# Mutations in a nanobody designed against TsaE

The target was the bacterial tRNA threonylcarbamoyladenosine biosynthesis protein TsaE.

Target sequence: MLSVITKSEKETQKFAYEFAKKLNLEQLPVIIKLIGEVGSGKTTFTRGFLKFFNIENVRSPSFTIINEYNVNSLKIYHIDFYRLKGFEFENLGIDEILMRKAIIIIEWAQNVNLNFEKTIDIKFEILSENERKITIFF

Starting nanobody, numbered sequentially along the chain: QVQLVESGGGLVQPGGSLRLSCVDSRSFFGLLGANWYRQAPGKERELVAALTSGGSTNYADSVKGRFTISRDNAKNTVYLQMRDLKPEDTAVYYCNLDLGFLGATGPWGQGTQVTVSS

The two are predicted to dock like this:
């Protein structure tokens, strides 16, 4: 378990950028679950993470559910289950995506009945207007 | 959760050698890299060796040229080969994921005792 306190969106993005930089991309898939309330920093973290890969203008895919990014031969999926419940994910190809050699970032995974074998779980807690506690579980 | 199990410690005379092993139950060493720390009685835990996710190594000055960190991703194992051991190397040795950039450490195993005594 690893914990840090960030004091701005910029700090959260910098932390996420450095986390992405650490990953050995020969060890895919990497499944990352972002856990926290609305406004807790999950999408801010995702922006910083994806910035390492030169991906910009990142928004949570709450409407599209799945955003796909291609960086050379690397695939990155950003999935948001905010608007789904239970087994509503079954017609969206999620099971196939989870089998791919990719980075897979999931918001609101607890909304659906989907089992994950091995994940990195990142918990976001609001401490104040600008402060977040970010905890990484391996 | 990650569980880290250290082994390979023991009693050895000065100048001797030991190889420490660390097994990572979740197989994250390949993704993130690994570190070895040690803690002598009454002292703070200190970094001894680091292996980055990309394979680069770094060592504390006190062990350079004597200790070698390596990994075997197929076995989910990281090693610390210790040569030319000195009484000052006496400590409990701990492994962990290479997360120093984040300023925090994960859960610790029980460690493995290394005792260098004439």
């Amino acid at each position: 378990m690893l914990s840090v306190i960030t004091k701005s969106e910029k700090e959260t993005q910098k932390f996420a950028y450095e986390f992405a930089k650490k990953l050995n991309l020969e060890q895919l898939p990497v499944i990352i679950k972002l856990i926290g309330e609305v406004g807790s920093g999950k999408t801010t973290f995702t922006r910083g993470f994806l910035k390492f890969f030169n991906i910009e203008n990142v928004r949570s895919p709450s409407f599209t559910i799945i955003n796909e990014y291609n960086v050379n031969s690397l695939k990155i999926y950003h999935i948001d289950f905010y608007r789904l419940k239970g087994f509503e994910f079954e017609n969206l190809g999620i099971d196939e995506i989870l089998m791919r050699k990719a980075i897979i970032i999931i918001e609101w995974a607890q909304n659906v009945n989907l089992n994950f074998e091995k994940t990195i779980d990142i918990k976001f807690e609001i401490l104040s207007e600008n402060e977040r506690k970010i905890t990484i579980f391996f | 959760q990650v569980q880290l199990v250290e082994s390979g410690g023991g009693l050895v005379q000065p100048g001797g050698s030991l190889r420490l092993s660390c097994v990572d139950s979740r197989s994250f060493f390949g993704l993130l890299g690994a570190n070895w720390y040690r803690q002598a009685p009454g002292k703070e835990r200190e970094l001894v060796a680091a292996l980055t996710s990309g394979g680069s190594t770094n060592y504390a000055d006190s062990v350079k040229g004597r200790f070698t960190i390596s990994r075997d991703n197929a076995k989910n194992t990281v090693y610390l080969q210790m040569r030319d051991l000195k009484p000052e190397d006496t400590a409990v040795y701990y492994c962990n994921l290479d997360l120093g950039f984040l300023g925090a450490t994960g859960p610790w195993g029980q460690g493995t005792q290394v005792t260098v005594s004439s």

All complexes were modelled and all binding outcomes predicted, not measured.

Trial 1. The mutation R26V, in the binder's CDR1, weakened the modelled interaction. Arginine had rested against the target's C-terminal F138 and hydrogen-bonded to the backbone of T119. Valine kept only a main-chain hydrogen bond to target K118, probably because it was too short to reach the other partners and had no side-chain donor. The starting design remained the template.

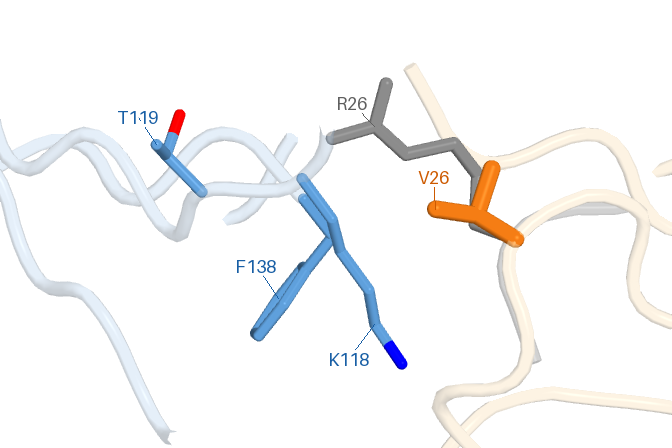
R26V is shown with the old side chain in gray, the new one in orange, and target residues K118, T119 and F138 in blue. In every panel, a dashed line is a polar contact in that particular model; the text counts only contacts that most of the models share.

Trial 2. F28W and G30N in CDR1, S53W in CDR2 and G106W in CDR3 together gave a weaker modelled interaction. Each added contacts with the target: W28 with T119, N30 with Q27, W53 with L23 and W106 with L2. However, binder L31 lost target Q27, and binder R26 and D98 lost hydrogen bonds to T119 and K22, respectively. The added bulk may have disturbed the fit, and the set was dropped.

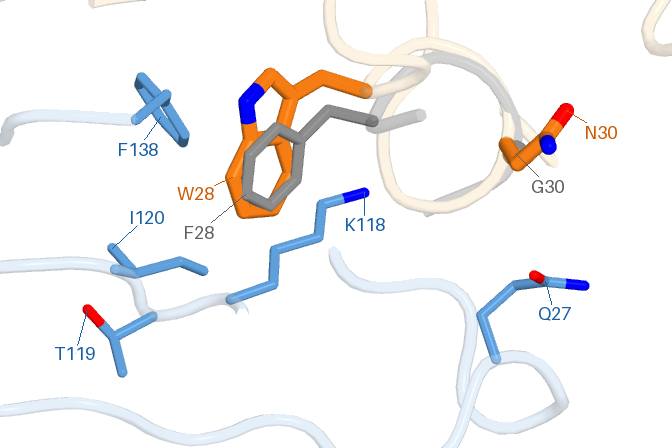
F28W and G30N are shown with target Q27, K118, T119, I120 and F138.

Trial 3. With S53G in CDR2 and F101I in CDR3, the modelled interaction became stronger. Serine had touched target N24 and hydrogen-bonded to the backbone of K22, whereas glycine bonded to N24 through its main chain. F101 had lain against E18, F19 and K22 on the target's helix, but isoleucine only grazed K22. These sparser contacts did not explain the gain. Both mutations entered the template.

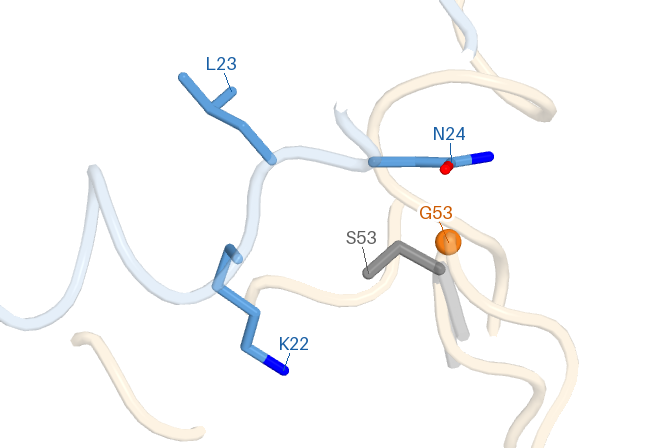
S53G is shown with target K22, L23 and N24.

Trial 4. Combining L31I and L32V in CDR1 with T52S in CDR2 and T105E in CDR3 weakened the modelled interaction. I31 retained target V30 and the backbone bond to N24, but lost L23 and Q27. V32 only brushed target F138, against which leucine had packed. Position 52 had no lasting contact before or after, and 105 stayed peripheral. Branching nearer the backbone may have cost CDR1 its hydrophobic reach. None was kept.

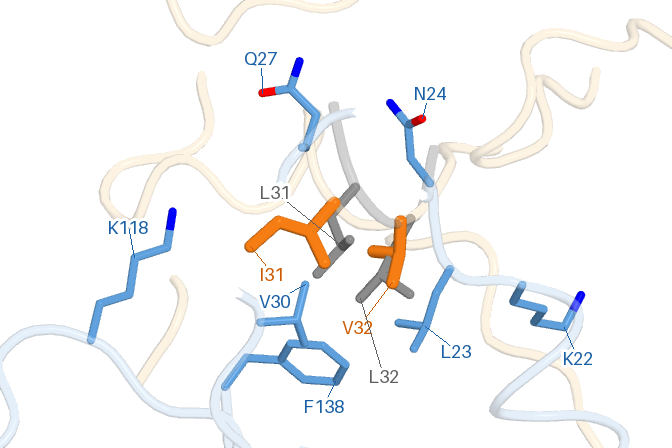
L31I and L32V are shown with target K22, L23, N24, Q27, V30 and F138.

Trial 5. F28W alone strengthened the modelled interaction and joined the template. Tryptophan preserved phenylalanine's contacts with target K118, I120 and F138 and extended to T119, so the larger ring probably covered this mostly nonpolar patch more fully. The result suggested that the loss in trial 2 came from the accompanying mutations.

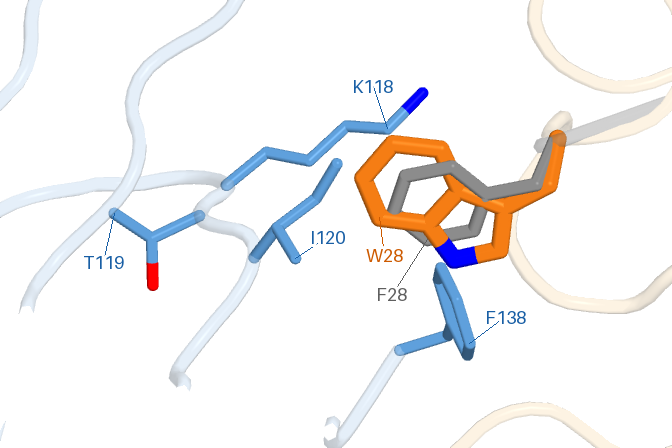
F28W is shown with target K118, T119, I120 and F138.

Trial 6. L31H in CDR1, with L99Y, A104Y and T105Y in CDR3, left the modelled interaction far weaker. In the template, L31 lay against target L23, Q27 and V30, and L99 against K22 and F138, while positions 104 and 105 skimmed the target's N-terminus. The variant could not be placed reliably, so its contacts were unknown. Rings bearing polar groups may have fitted the leucine sites poorly. The template stood.

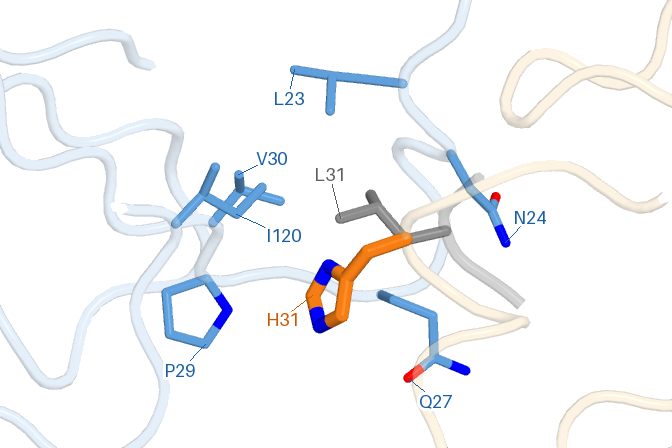
L31H is shown with target L23, N24, Q27, V30 and I120.

Trial 7. R26N and L31I in CDR1, together with L97H and L99D in CDR3, greatly weakened the modelled interaction. No trustworthy binding geometry emerged. Binder R26, L97 and L99 had all touched target F138, and their polar or charged replacements plausibly suited its ring less well, although the change at 31 may also have contributed. All were discarded.

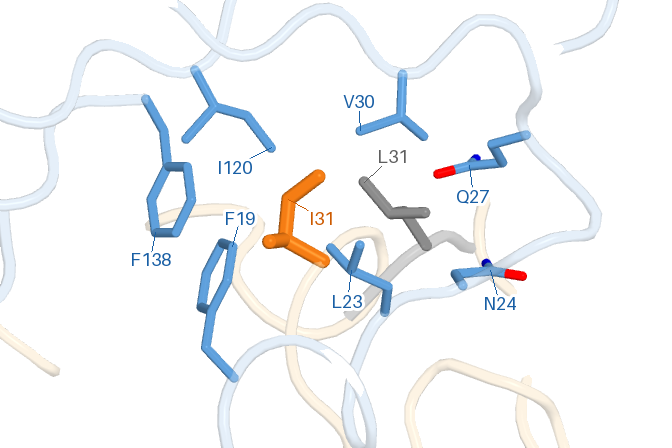
L31I is shown with target F19, L23, N24, Q27, V30 and F138.

Trial 8. A far weaker modelled interaction followed the CDR3 pair L99S and G106P, and the binder's position became uncertain. Serine removed most of the nonpolar side chain that had met target K22 and F138. Proline constrained the backbone where glycine had only skimmed target M1. Either could have been responsible, and neither was retained.

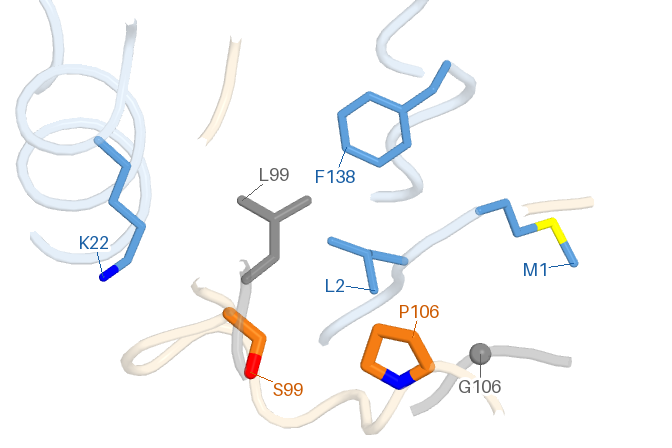
L99S and G106P are shown with target M1, L2, K22 and F138.

Trial 9. R26E, in CDR1, made the modelled interaction weaker and was set aside. As with valine, the main-chain bond to target K118 survived while contact with F138 disappeared. Since neutral and acidic replacements both fell short, the loss of arginine's long, cationic side chain seemed a better explanation than the added negative charge alone.

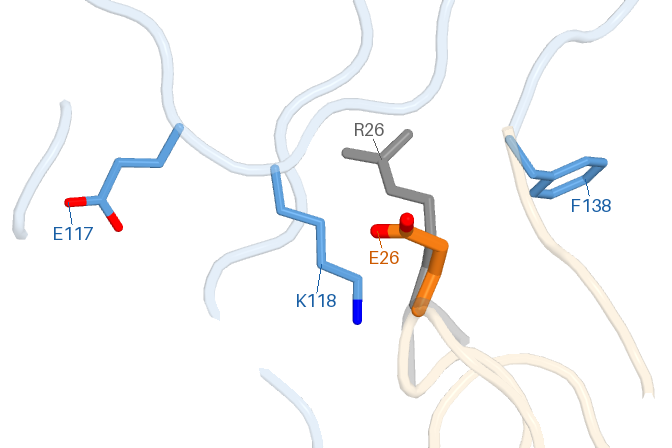
R26E is shown with target E117, K118 and F138.

Trial 10. When L97R and D98I were introduced into CDR3, the modelled interaction weakened sharply. L97 had rested on target F138, and D98 had held target K22 by a salt bridge and a main-chain hydrogen bond. The pair put a charge at a hydrophobic contact and removed one from an ionic contact. With no dependable model of the complex, these effects could not be separated. The template was unchanged.

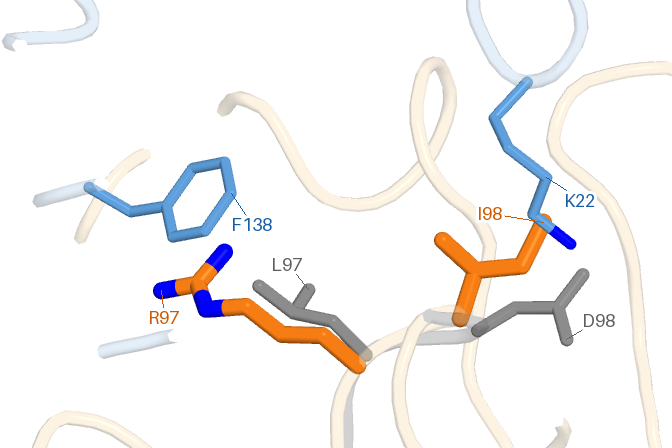
D98I and L97R are shown with target K22 and F138, the variant laid onto the template's pose.

Trial 11. R26K in CDR1, with L97P, I101L and T105E in CDR3, produced a much weaker modelled interaction. L101 gained packing against target F15, E18, F19 and K22, while E105 stayed marginal. However, neither K26 nor P97 maintained its predecessor's contact with target F138, and binder D98 lost its hydrogen bond to K22. These losses, perhaps with distortion of the loop by proline, apparently outweighed the added helix contact. The set was rejected.

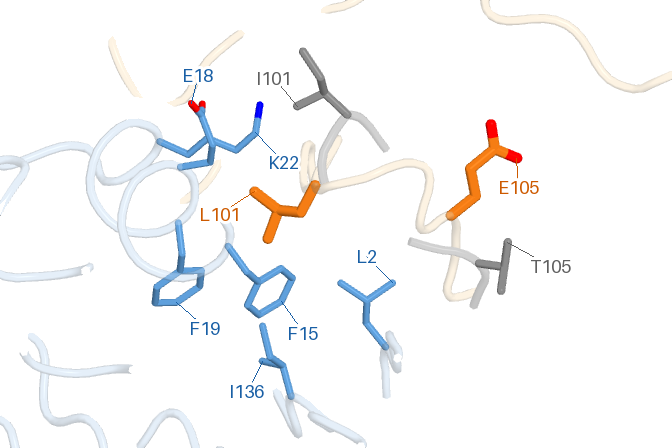
I101L and T105E are shown with target L2, F15, E18, F19 and K22.

Trial 12. The CDR1 mutations R26L and L31I weakened the modelled interaction and were not carried forward. L26 kept the main-chain bond to target K118 but lost F138. I31 again gave up target L23 and Q27 while holding V30 and N24. This repetition suggested that side-chain shape mattered at 31, although the simultaneous loss of arginine could itself have accounted for the outcome.

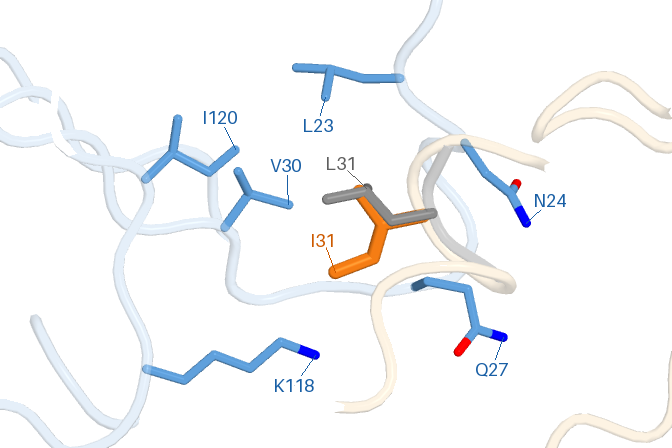
L31I is shown with target L23, N24, Q27, V30, K118 and I120.

Trial 13. W28F and L31P in CDR1, plus D98E and T105E in CDR3, made the modelled interaction far weaker. The complex was too uncertain for contacts to be assigned. W28F undid an earlier gain, and proline at 31 lacked both leucine's reach and an amide hydrogen, which could have disrupted backbone pairing with target N24. The effects of lengthening the acid facing target K22 and charging peripheral position 105 were unresolved. None was adopted.

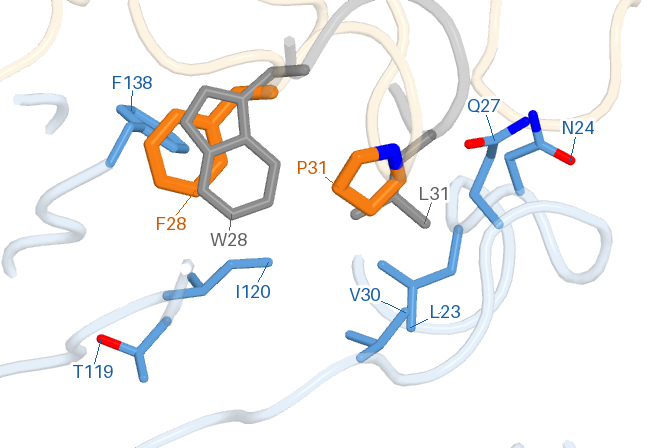
W28F and L31P are shown with target L23, N24, Q27, V30, T119, I120 and F138.

Trial 14. After S27N in CDR1 and L97I in CDR3, the modelled interaction was much weaker. N27 still bonded through its backbone to target K118, and I97 still touched F138. Elsewhere, binder R26 lost F138, D98 lost its hydrogen bond to K22, and L102 lost E18, while I101 gained contact with the target's helix. These shifts did not readily explain so large a decline. The template stayed as it was.

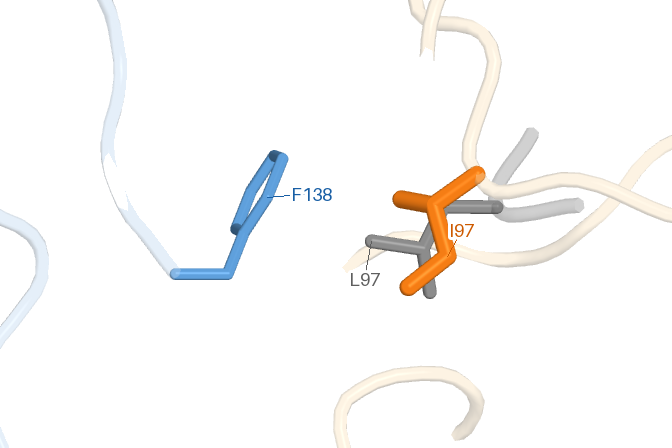
L97I is shown with target F138.

Trial 15. D98G, in CDR3, left the modelled interaction essentially unchanged. Glycine gave up both the salt bridge and the hydrogen bond to target K22. Meanwhile, binder I101 settled against target F15, E18 and F19, as binder L102 withdrew from E18 and F19. The ion pair therefore appeared dispensable, either because it contributed little or because repacking compensated. The template kept D98.

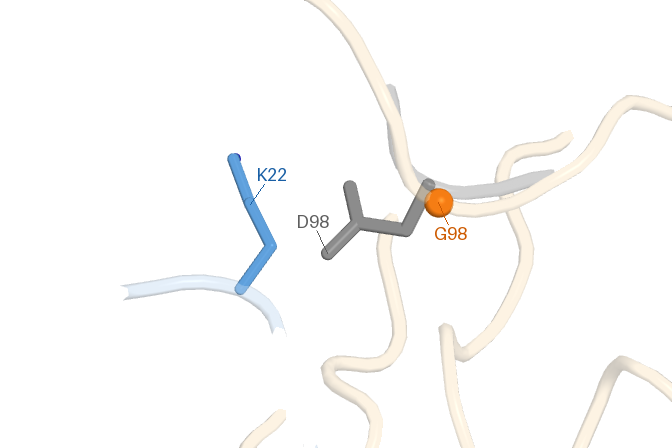
D98G is shown with target K22.

Trial 16. L31F in CDR1, with D98Y, I101V and L102Y in CDR3, greatly weakened the modelled interaction. No reliable placement was found. L102 had covered target L2, F15, E18 and F19, and L31 had fitted against L23, Q27 and V30. Aromatic rings may have been too bulky for these sites, but the changes at 98 and 101, both near target K22, could not be excluded. The set was dropped.

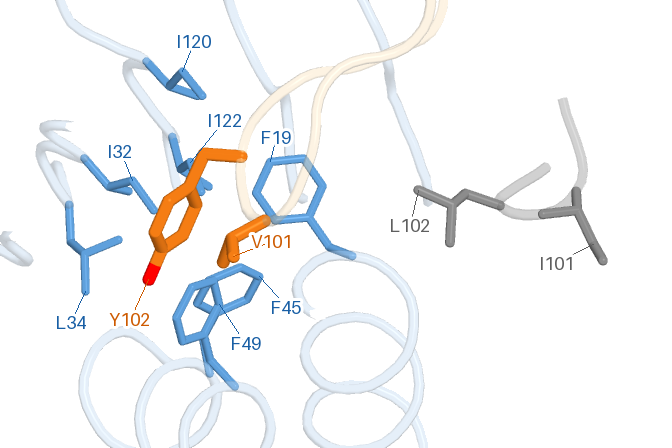
L102Y and I101V are shown with target F19, I32, L34, F45 and F49, the variant laid onto the template's pose.

Trial 17. S27G in CDR1, G53S in CDR2, and G100R and L102M in CDR3 together strengthened the modelled interaction. G27 preserved the main-chain bond to target K118. The restored S53 regained its hydrogen bond to the backbone of K22 and its packing against N24, while keeping the main-chain bond to N24. R100 only brushed K22, where glycine had made no lasting contact. M102 traded target L2, E18 and F19 for E11 while retaining F15, and binder I101 took up F15, E18 and F19. This division of the helix surface may have helped offset the loss of binder R26's contact with F138 and D98's hydrogen bond to K22, but no single mutation could be credited. All were kept.

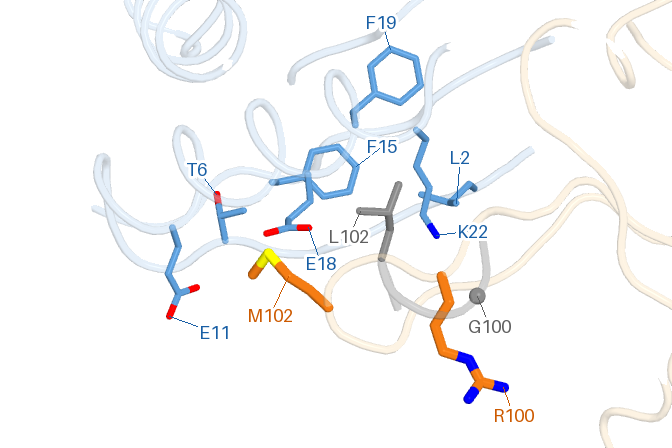
L102M and G100R are shown with target L2, E11, F15, E18, F19 and K22.

The design from trial 17 was the best overall, with a confidently placed interface and a modelled interaction far stronger than at the start. It carried S27G, F28W, G100R, F101I and L102M, with position 53 back to serine.

Final nanobody: QVQLVESGGGLVQPGGSLRLSCVDSRGWFGLLGANWYRQAPGKERELVAALTSGGSTNYADSVKGRFTISRDNAKNTVYLQMRDLKPEDTAVYYCNLDLRIMGATGPWGQGTQVTVSS

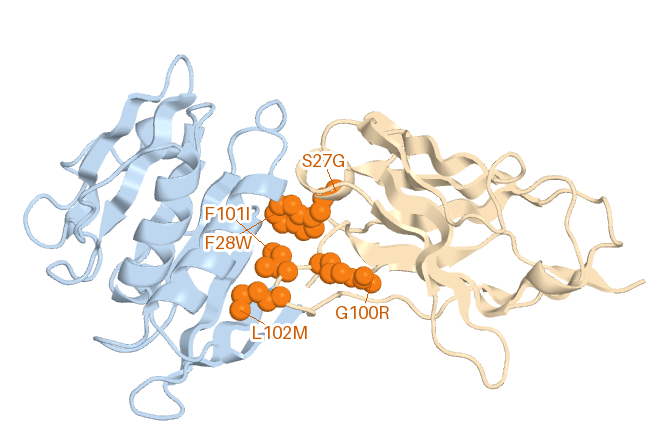
The final complex is shown with the target in pale blue, the binder in pale orange, and side chains that differ from the start as orange spheres.

The predictions favored a binder that surrounded the target's terminal F138 with hydrophobic side chains, here V2, W28, L32, L97 and L99. Tryptophan at 28, also covering target K118, T119 and I120, was the only gain traced to a single mutation. Arginine was preferred at 26, even though its contact with F138 did not persist. Leucine at 31 suited target L23, Q27 and V30, while isoleucine at 101 and methionine at 102 covered the helix from E11 to F19. Hydrogen bonds ran largely through the binder's backbone, from 26 and 27 to target K118 and from 30, 31 and 53 to N24. Glycine or serine served at 27 and 53, and the salt bridge from 98 to target K22 appeared optional.

The predictions argued against replacing R26, adding several bulky rings at once, or exchanging the leucines at 31, 97 and 99, even for isoleucine at 31 or 97. Every variant that changed one of those leucines had a weaker modelled interaction, although each also carried other mutations, so the individual costs remained uncertain.